# Mutations at the interface of a nanobody with a DUF433 protein

The starting design is a nanobody (VHH) that sits against helices and adjoining loops of its target, a DUF433 domain-containing protein from an Acidobacteriota bacterium. None of these binders has been made or assayed; structures and binding effects alike are predictions.

Target sequence: MTLSDIPGGLQEWFEQTPDVLQGKLRIRGSRISVEQVLELVESGVSPSQIVESFPTINLPAISAVERLAASCGLRMLWFGARLRE

Starting design: DVQLVESGGGLVQPGGSLRLSCAYSGSGSRIQNIDWYRQAPGKERELVAGISMSRYSSADSTNYADSVKGRFTISRDSAKNTVYLQMNSLKPEDTAVYYCNALAVSDGRLYKYWGQGTQVTVSS

Numbering is sequential along each chain rather than by an antibody scheme. Residues belong to the binder unless marked as the target's.

CDR1 and CDR2 meet a polar, acidic helical surface. R30 forms a salt bridge with target E39, which also hydrogen-bonds to S54 and the R55 backbone, while N33 bonds to target Q36 and Y56 to target E42. CDR3 covers a more hydrophobic patch, with L103 against target S53 and F54, and V105 and L110 against target V45. Framework residues S61 to Y64 lie along target loop residues L21, Q22, K24 and R31.

Each variant is compared with the template, the best design up to that point.

## 1. R55->N, R109->N

Together, R55->N and R109->N are predicted to be roughly neutral, and the starting design remains the template. N55 keeps the backbone hydrogen bond to target E39, which needs no particular side chain. R109 packs against target Q49, whereas N109 only grazes it. Neither arginine appears essential in this pose.

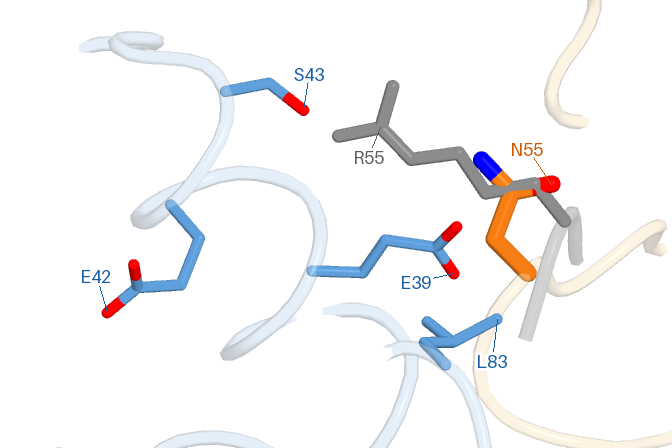
R55->N beside target E39, E42 and S43, with the old side chain gray, the new one orange and target residues blue. Throughout, dashed lines are the polar contacts of just the one model drawn; the description keeps to bonds found in a majority of the models.

## 2. N33->G, S52->G, L103->D, G108->F

Computed binding goes down sharply with N33->G, S52->G, L103->D and G108->F. The variant cannot be placed reliably on the target, so only the old contacts offer clues. Glycine removes the N33 side chain that bonds to target Q36, and aspartate puts a charge where L103 meets target F54. Either could be costly.

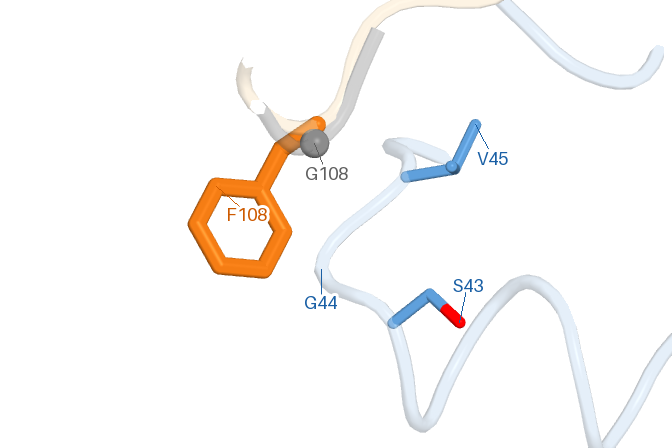
G108->F laid onto the template's pose, near target S43, G44 and V45.

## 3. N33->F, G108->R

With N33->F and G108->R, predicted affinity is higher, and this variant becomes the template. F33 trades the hydrogen bond to target Q36 for packing against target I32, Q36 and F54, while Q32 takes over bonding to target Q36. R108 rests on target G44, which the glycine only skims. Both mutations plausibly bury more surface, but their contributions cannot be separated.

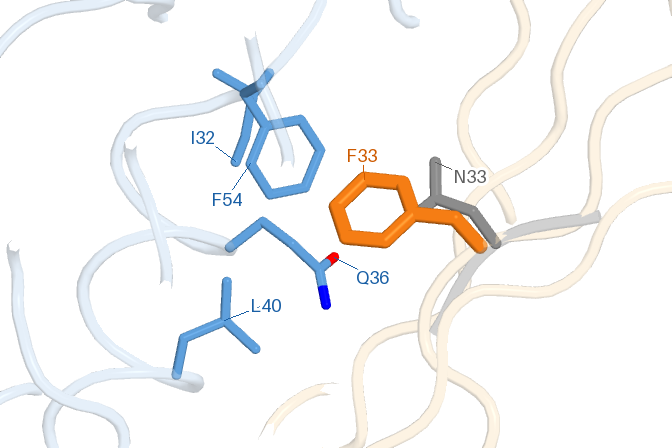
N33->F among target I32, Q36, L40 and F54.

## 4. S54->T, Y56->G

The pair S54->T and Y56->G is predicted to impair binding and is not kept. In the template, Y56 packs against target E39 and F79 and hydrogen-bonds to target E42; glycine makes no lasting contact. T54 retains a hydroxyl yet loses the bond to target E39. A looser hold on these glutamates is the likely cost.

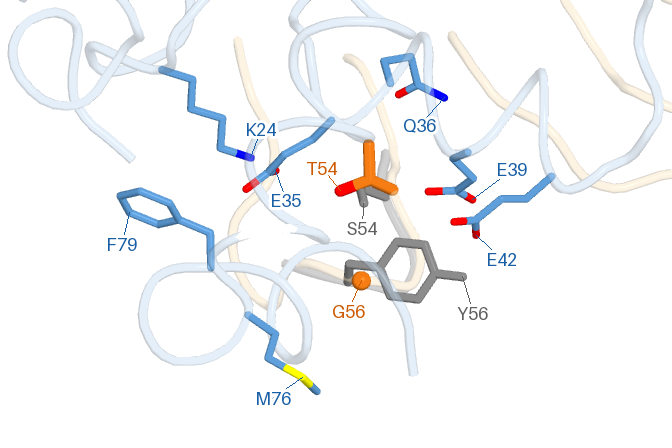
Y56->G and S54->T with target E35, E39, E42 and F79.

## 5. F33->P, S54->G, R55->S, Y56->V

The variant carrying F33->P, S54->G, R55->S and Y56->V is predicted to bind much worse. No dependable pose emerges. The mutations remove the aromatic rings at 33 and 56 and alter the CDR2 stretch that bonds to target E39 and E42. Proline and glycine may also change the shapes of the loops.

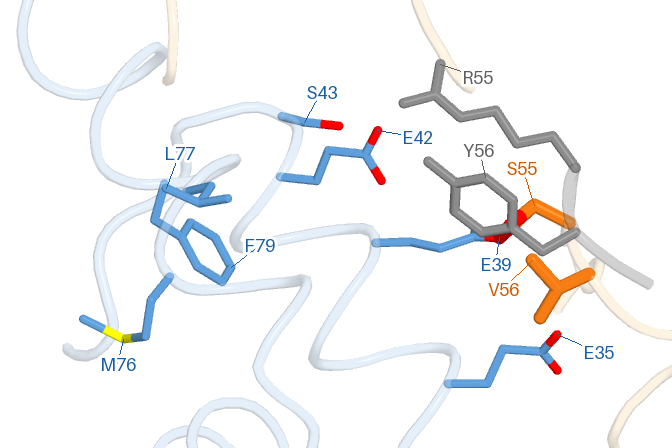
Y56->V and R55->S near target E39, E42, S43 and F79.

## 6. Q32->D, F33->N, M53->I, R108->K

Predicted affinity is lower after Q32->D, F33->N, M53->I and R108->K. D32 still contacts target Q36 and L40 but brings a negative charge close to target E39, probably a repulsive pairing. N33 gives up the ring's packing, and I53 loses a backbone bond to target Q36, while K108 stays on target G44. New hydrogen bonds elsewhere evidently do not compensate.

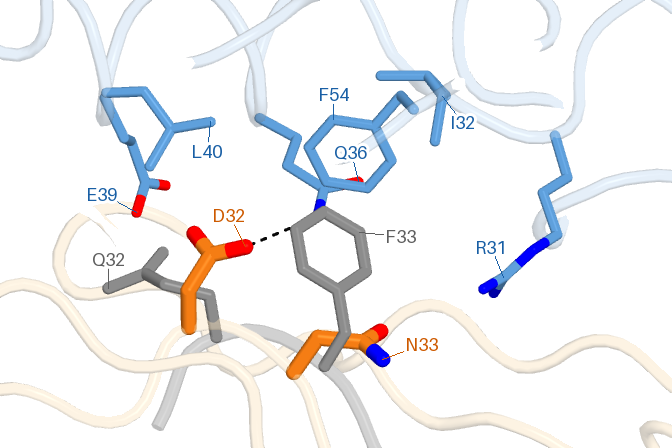
Q32->D and F33->N with target Q36, E39, L40 and F54.

## 7. F33->Y, S52->N, R55->P, S57->L

Combining F33->Y, S52->N, R55->P and S57->L is predicted to be strongly deleterious. Y33 retains packing only with target F54, and N52 makes glancing contact. Proline, which has no backbone NH, loses the bond from position 55 to target E39. L57 exchanges a bond to target K24 for packing on target E35 and Q36. Framework bonds from S61 and Y64 also disappear, although D35 gains a salt bridge with target R31.

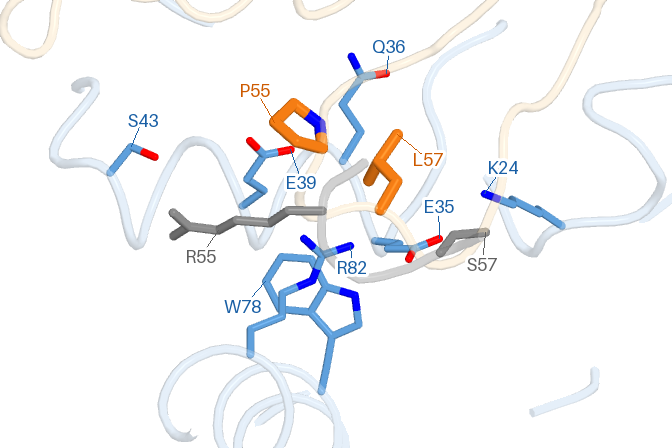
S57->L and R55->P beside target K24, E35, Q36 and E39.

## 8. Y56->K, R108->Y, L110->Y

Y56->K, R108->Y and L110->Y send computed binding far down, leaving the pose uncertain. Lysine might seem suited to target E39 and E42, but it lacks tyrosine's flat packing surface. A tyrosine at 110 may also be too bulky for the site leucine occupies against target L40, V45 and Q49.

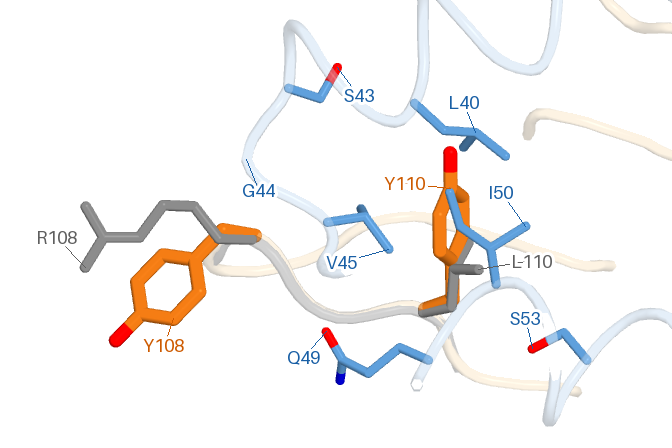
L110->Y and R108->Y laid onto the template's pose, near target L40, G44, V45 and Q49.

## 9. S52->G, Y56->K, S57->I

With S52->G, Y56->K and S57->I, the design is predicted to bind worse. K56 does not pair with the glutamates that Y56 contacts and merely brushes target R84, suggesting that positive charge is no substitute for the ring. I57 packs on target E35 in place of the serine's bond to target K24. Position 52 stays marginal, and Q32 loses its bond to target Q36.

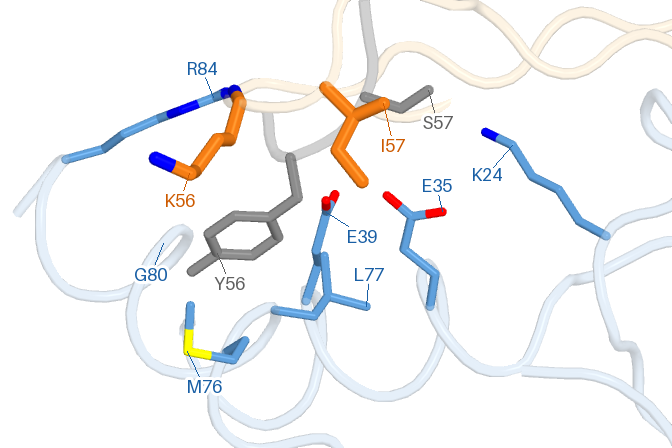
Y56->K and S57->I with target K24, E35, E39 and R84.

## 10. R30->W, V105->I

Computed binding goes down with R30->W and V105->I. W30 packs against target E39 but forfeits the arginine's hydrogen bond to target S43, along with a positive charge beside an acidic surface. I105 reaches target L40 as well as V45, while Y64 loses its backbone bond to target R31. The polar losses seem to outweigh the added packing.

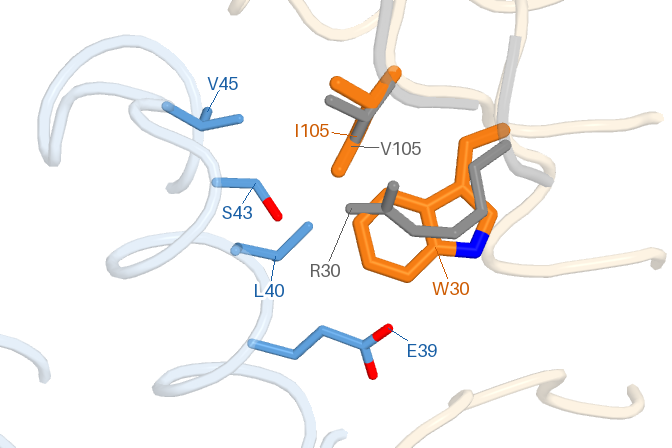
V105->I and R30->W against target E39, L40, S43 and V45.

## 11. S54->T, R55->P

Predicted affinity is much lower for S54->T with R55->P. Both positions lose their hydrogen bonds to target E39, although the proline packs against it and S52 gains a bond to target Q36. Covering a carboxylate while removing its partners is generally unfavorable and may explain the drop.

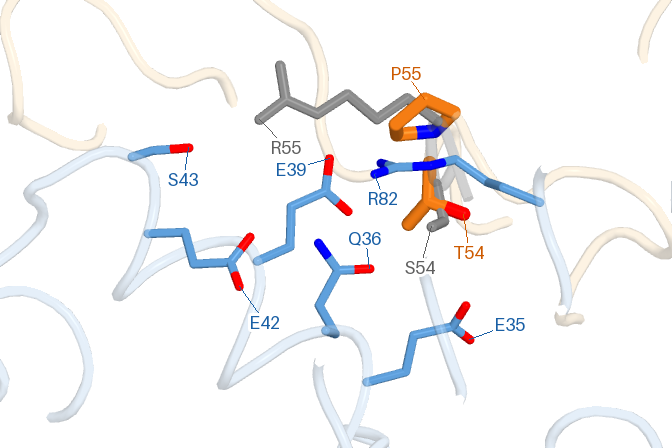
S54->T and R55->P near target E35, Q36, E39 and E42.

## 12. Q32->H, S52->Y, S58->G, V105->I

The set Q32->H, S52->Y, S58->G and V105->I is predicted to improve binding and is carried forward as the new template. The pose shifts. H32 and Y52 both hydrogen-bond to target E39, with H32 packing on target Q36, E39 and L40, and Y52 covering target E35 and Q36 where serine hardly reaches. I105 moves from target V45 to target E39, L40 and S43, and G58 remains peripheral.

The gain plausibly reflects a closer fit around target E39, though no single mutation can be credited. It comes despite F33 leaving target I32 and F54, and R30 losing its bond to target S43.

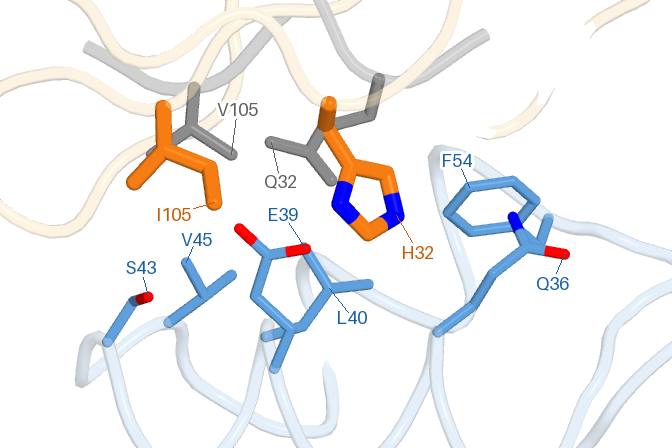
Q32->H and V105->I with target Q36, E39, L40, S43 and V45.

## 13. Y52->F, R55->Y, L110->Y

Y52->F, R55->Y and L110->Y are predicted to impair binding severely, and no reliable pose results. F52 lacks the hydroxyl that presumably bonds to target E39. Y55 cannot reproduce the salt bridge that R55 makes with target E42 in this template, and Y110 again adds bulk beside target L40, V45 and Q49. Any of these could contribute.

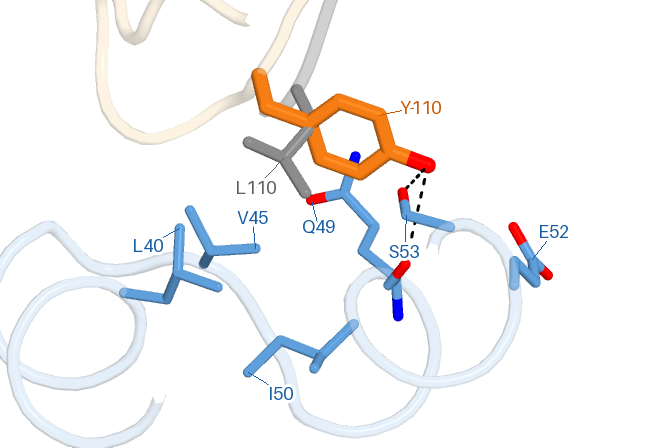
L110->Y among target L40, V45, Q49 and S53.

## 14. F33->N, R55->F, L103->M

Computed binding goes up with F33->N, R55->F and L103->M, so the template takes on all three. F55 keeps the packing on target E39 but gives up the salt bridge to target E42 and a backbone bond to target R84. N33 has little contact, although the ring it replaces packs only on target Q36 by this stage. M103 spans target S53 and F54, where leucine meets just the latter.

Elsewhere, R30, H32 and the Y56 backbone gain hydrogen bonds to target S43, Q36 and E35, respectively, while Y56 and L110 shed some packing. The benefit may lie partly in this resettling of neighbors.

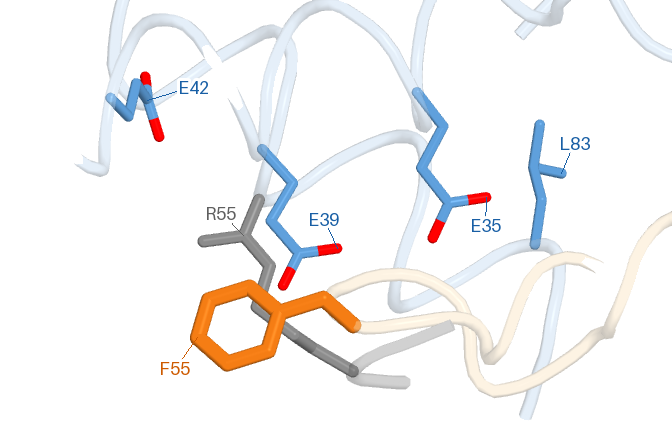
R55->F beside target E35, E39, E42 and L83.

## 15. Y56->D, L110->D

Introducing Y56->D and L110->D is predicted to be highly deleterious. The variant has no trustworthy placement. In the template, Y56 lies against target E35, L38 and E39 and bonds to target E42, so an aspartate there would probably be repelled. D110 would put a charge where leucine packs on the hydrophobic target L40.

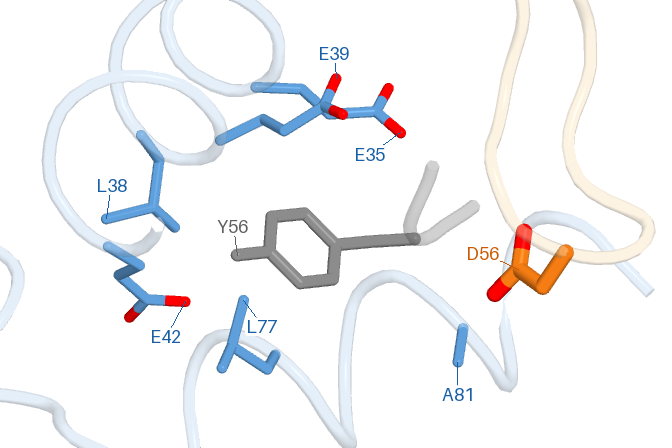
Y56->D laid onto the template's pose, among target E35, L38, E39 and E42.

## 16. H32->Q, Y52->S, I105->V, R108->K

After H32->Q, Y52->S, I105->V and R108->K, predicted affinity is far lower. The first three restore starting residues, and all three lose contact with target E39; K108 still rests on target G44. S54 and the F55 backbone pick up bonds to target E39, but the R30 salt bridge is lost. This supports the view that H32, Y52 and I105 matter as a group.

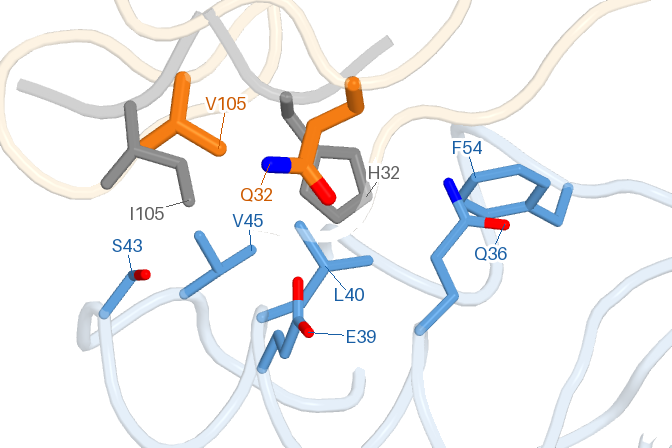
H32->Q and I105->V with target Q36, E39, L40 and V45.

## 17. Y52->L, S57->A, R108->Y

A variant with Y52->L, S57->A and R108->Y is predicted to bind far worse. L52 keeps packing on target Q36 but cannot offer tyrosine's hydrogen bond to target E39. A57 loses the serine's bonds to target E35, while Y108 maintains contact with target G44. R30 and H32 also release target E39, suggesting that the contacts around this glutamate depend on one another.

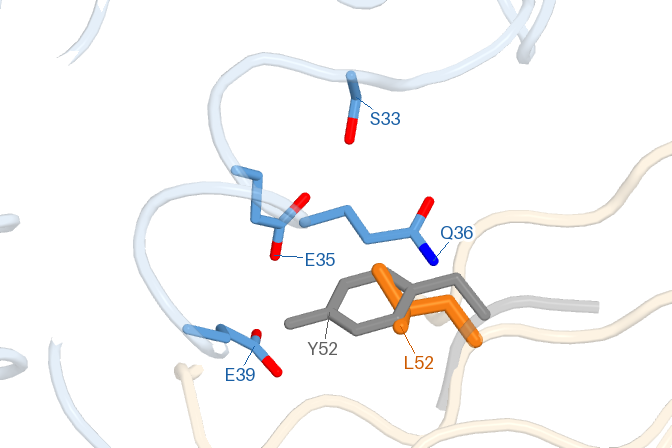
Y52->L near target S33, E35, Q36 and E39.

## 18. F55->W, L110->R

Computed binding goes down steeply with F55->W and L110->R, and the pose is unresolved. Tryptophan may be too large for the place F55 holds against target E39, and arginine may fit poorly against target L40. Without new contacts to compare, both explanations are tentative.

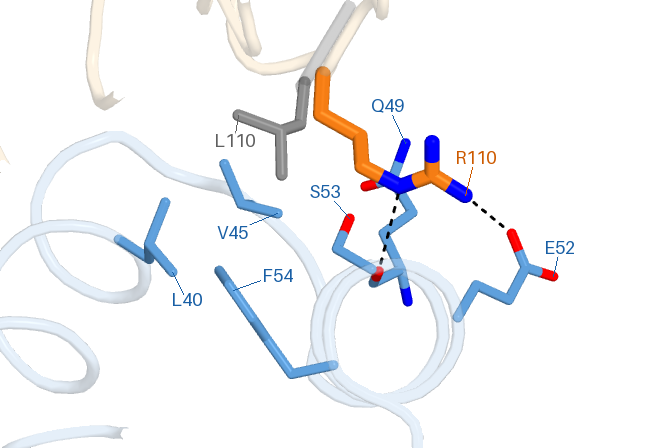
L110->R with target L40, V45, Q49 and S53.

## 19. F55->K, R108->Q, L110->N

F55->K, R108->Q and L110->N lower the predicted affinity and are not adopted. Each keeps its predecessor's contacts; K55 adds a backbone bond to target R84, and N110 a hydrogen bond to target S53. These local contacts do not explain the decline. It may arise farther off, where R30 loses its bond to target S43 and H32 disengages from target Q36.

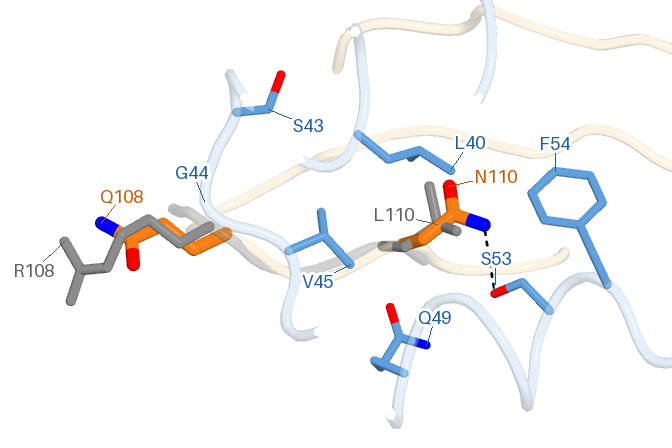
L110->N and R108->Q beside target L40, G44, Q49 and S53.

## The best design and what the target favors

Variant 14 is the best design overall, with a confidently modelled interface and much higher predicted affinity than the start. It accumulates Q32->H, S52->Y, R55->F, S58->G, L103->M, V105->I and G108->R, with position 33 back to asparagine.

Final design: DVQLVESGGGLVQPGGSLRLSCAYSGSGSRIHNIDWYRQAPGKERELVAGIYMSFYSGADSTNYADSVKGRFTISRDSAKNTVYLQMNSLKPEDTAVYYCNAMAISDRRLYKYWGQGTQVTVSS

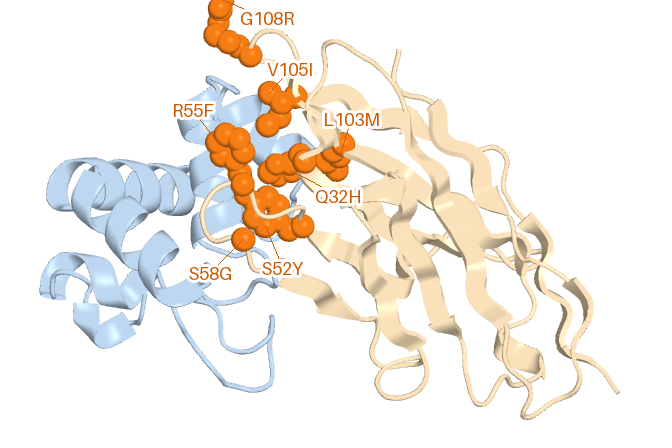
The final complex, with the target pale blue, the binder pale orange and side chains that differ from the start as orange spheres.

The predictions favor a binder that surrounds target E39 with side chains able both to pack and to donate hydrogen bonds. H32 and Y52 fill that role, supported by the positive charge of R30 and by packing from F55 and I105. Tyrosine at 56 extends this coverage to target E35, L38 and E42, and every variant replacing it has lower predicted affinity. Small hydroxyl side chains at 54 and 57 supply bonds to target E35.

In CDR3, the predictions favor medium-sized hydrophobic residues at 103, 105 and 110, covering target F54 and L40. Position 108 reaches target G44 with several different side chains, while the framework from S61 to D66 holds the target's loops around Q22, K24 and R31.

The predictions disfavor acidic residues at 32, 56, 103 or 110, proline at 55, tyrosine or arginine at 110, and the loss of either tyrosine at 52 or 56. Because every variant combines mutations, these preferences are inferred from recurring patterns. On this acidic surface, they favor well-fitted rings that donate hydrogen bonds over added positive charge alone.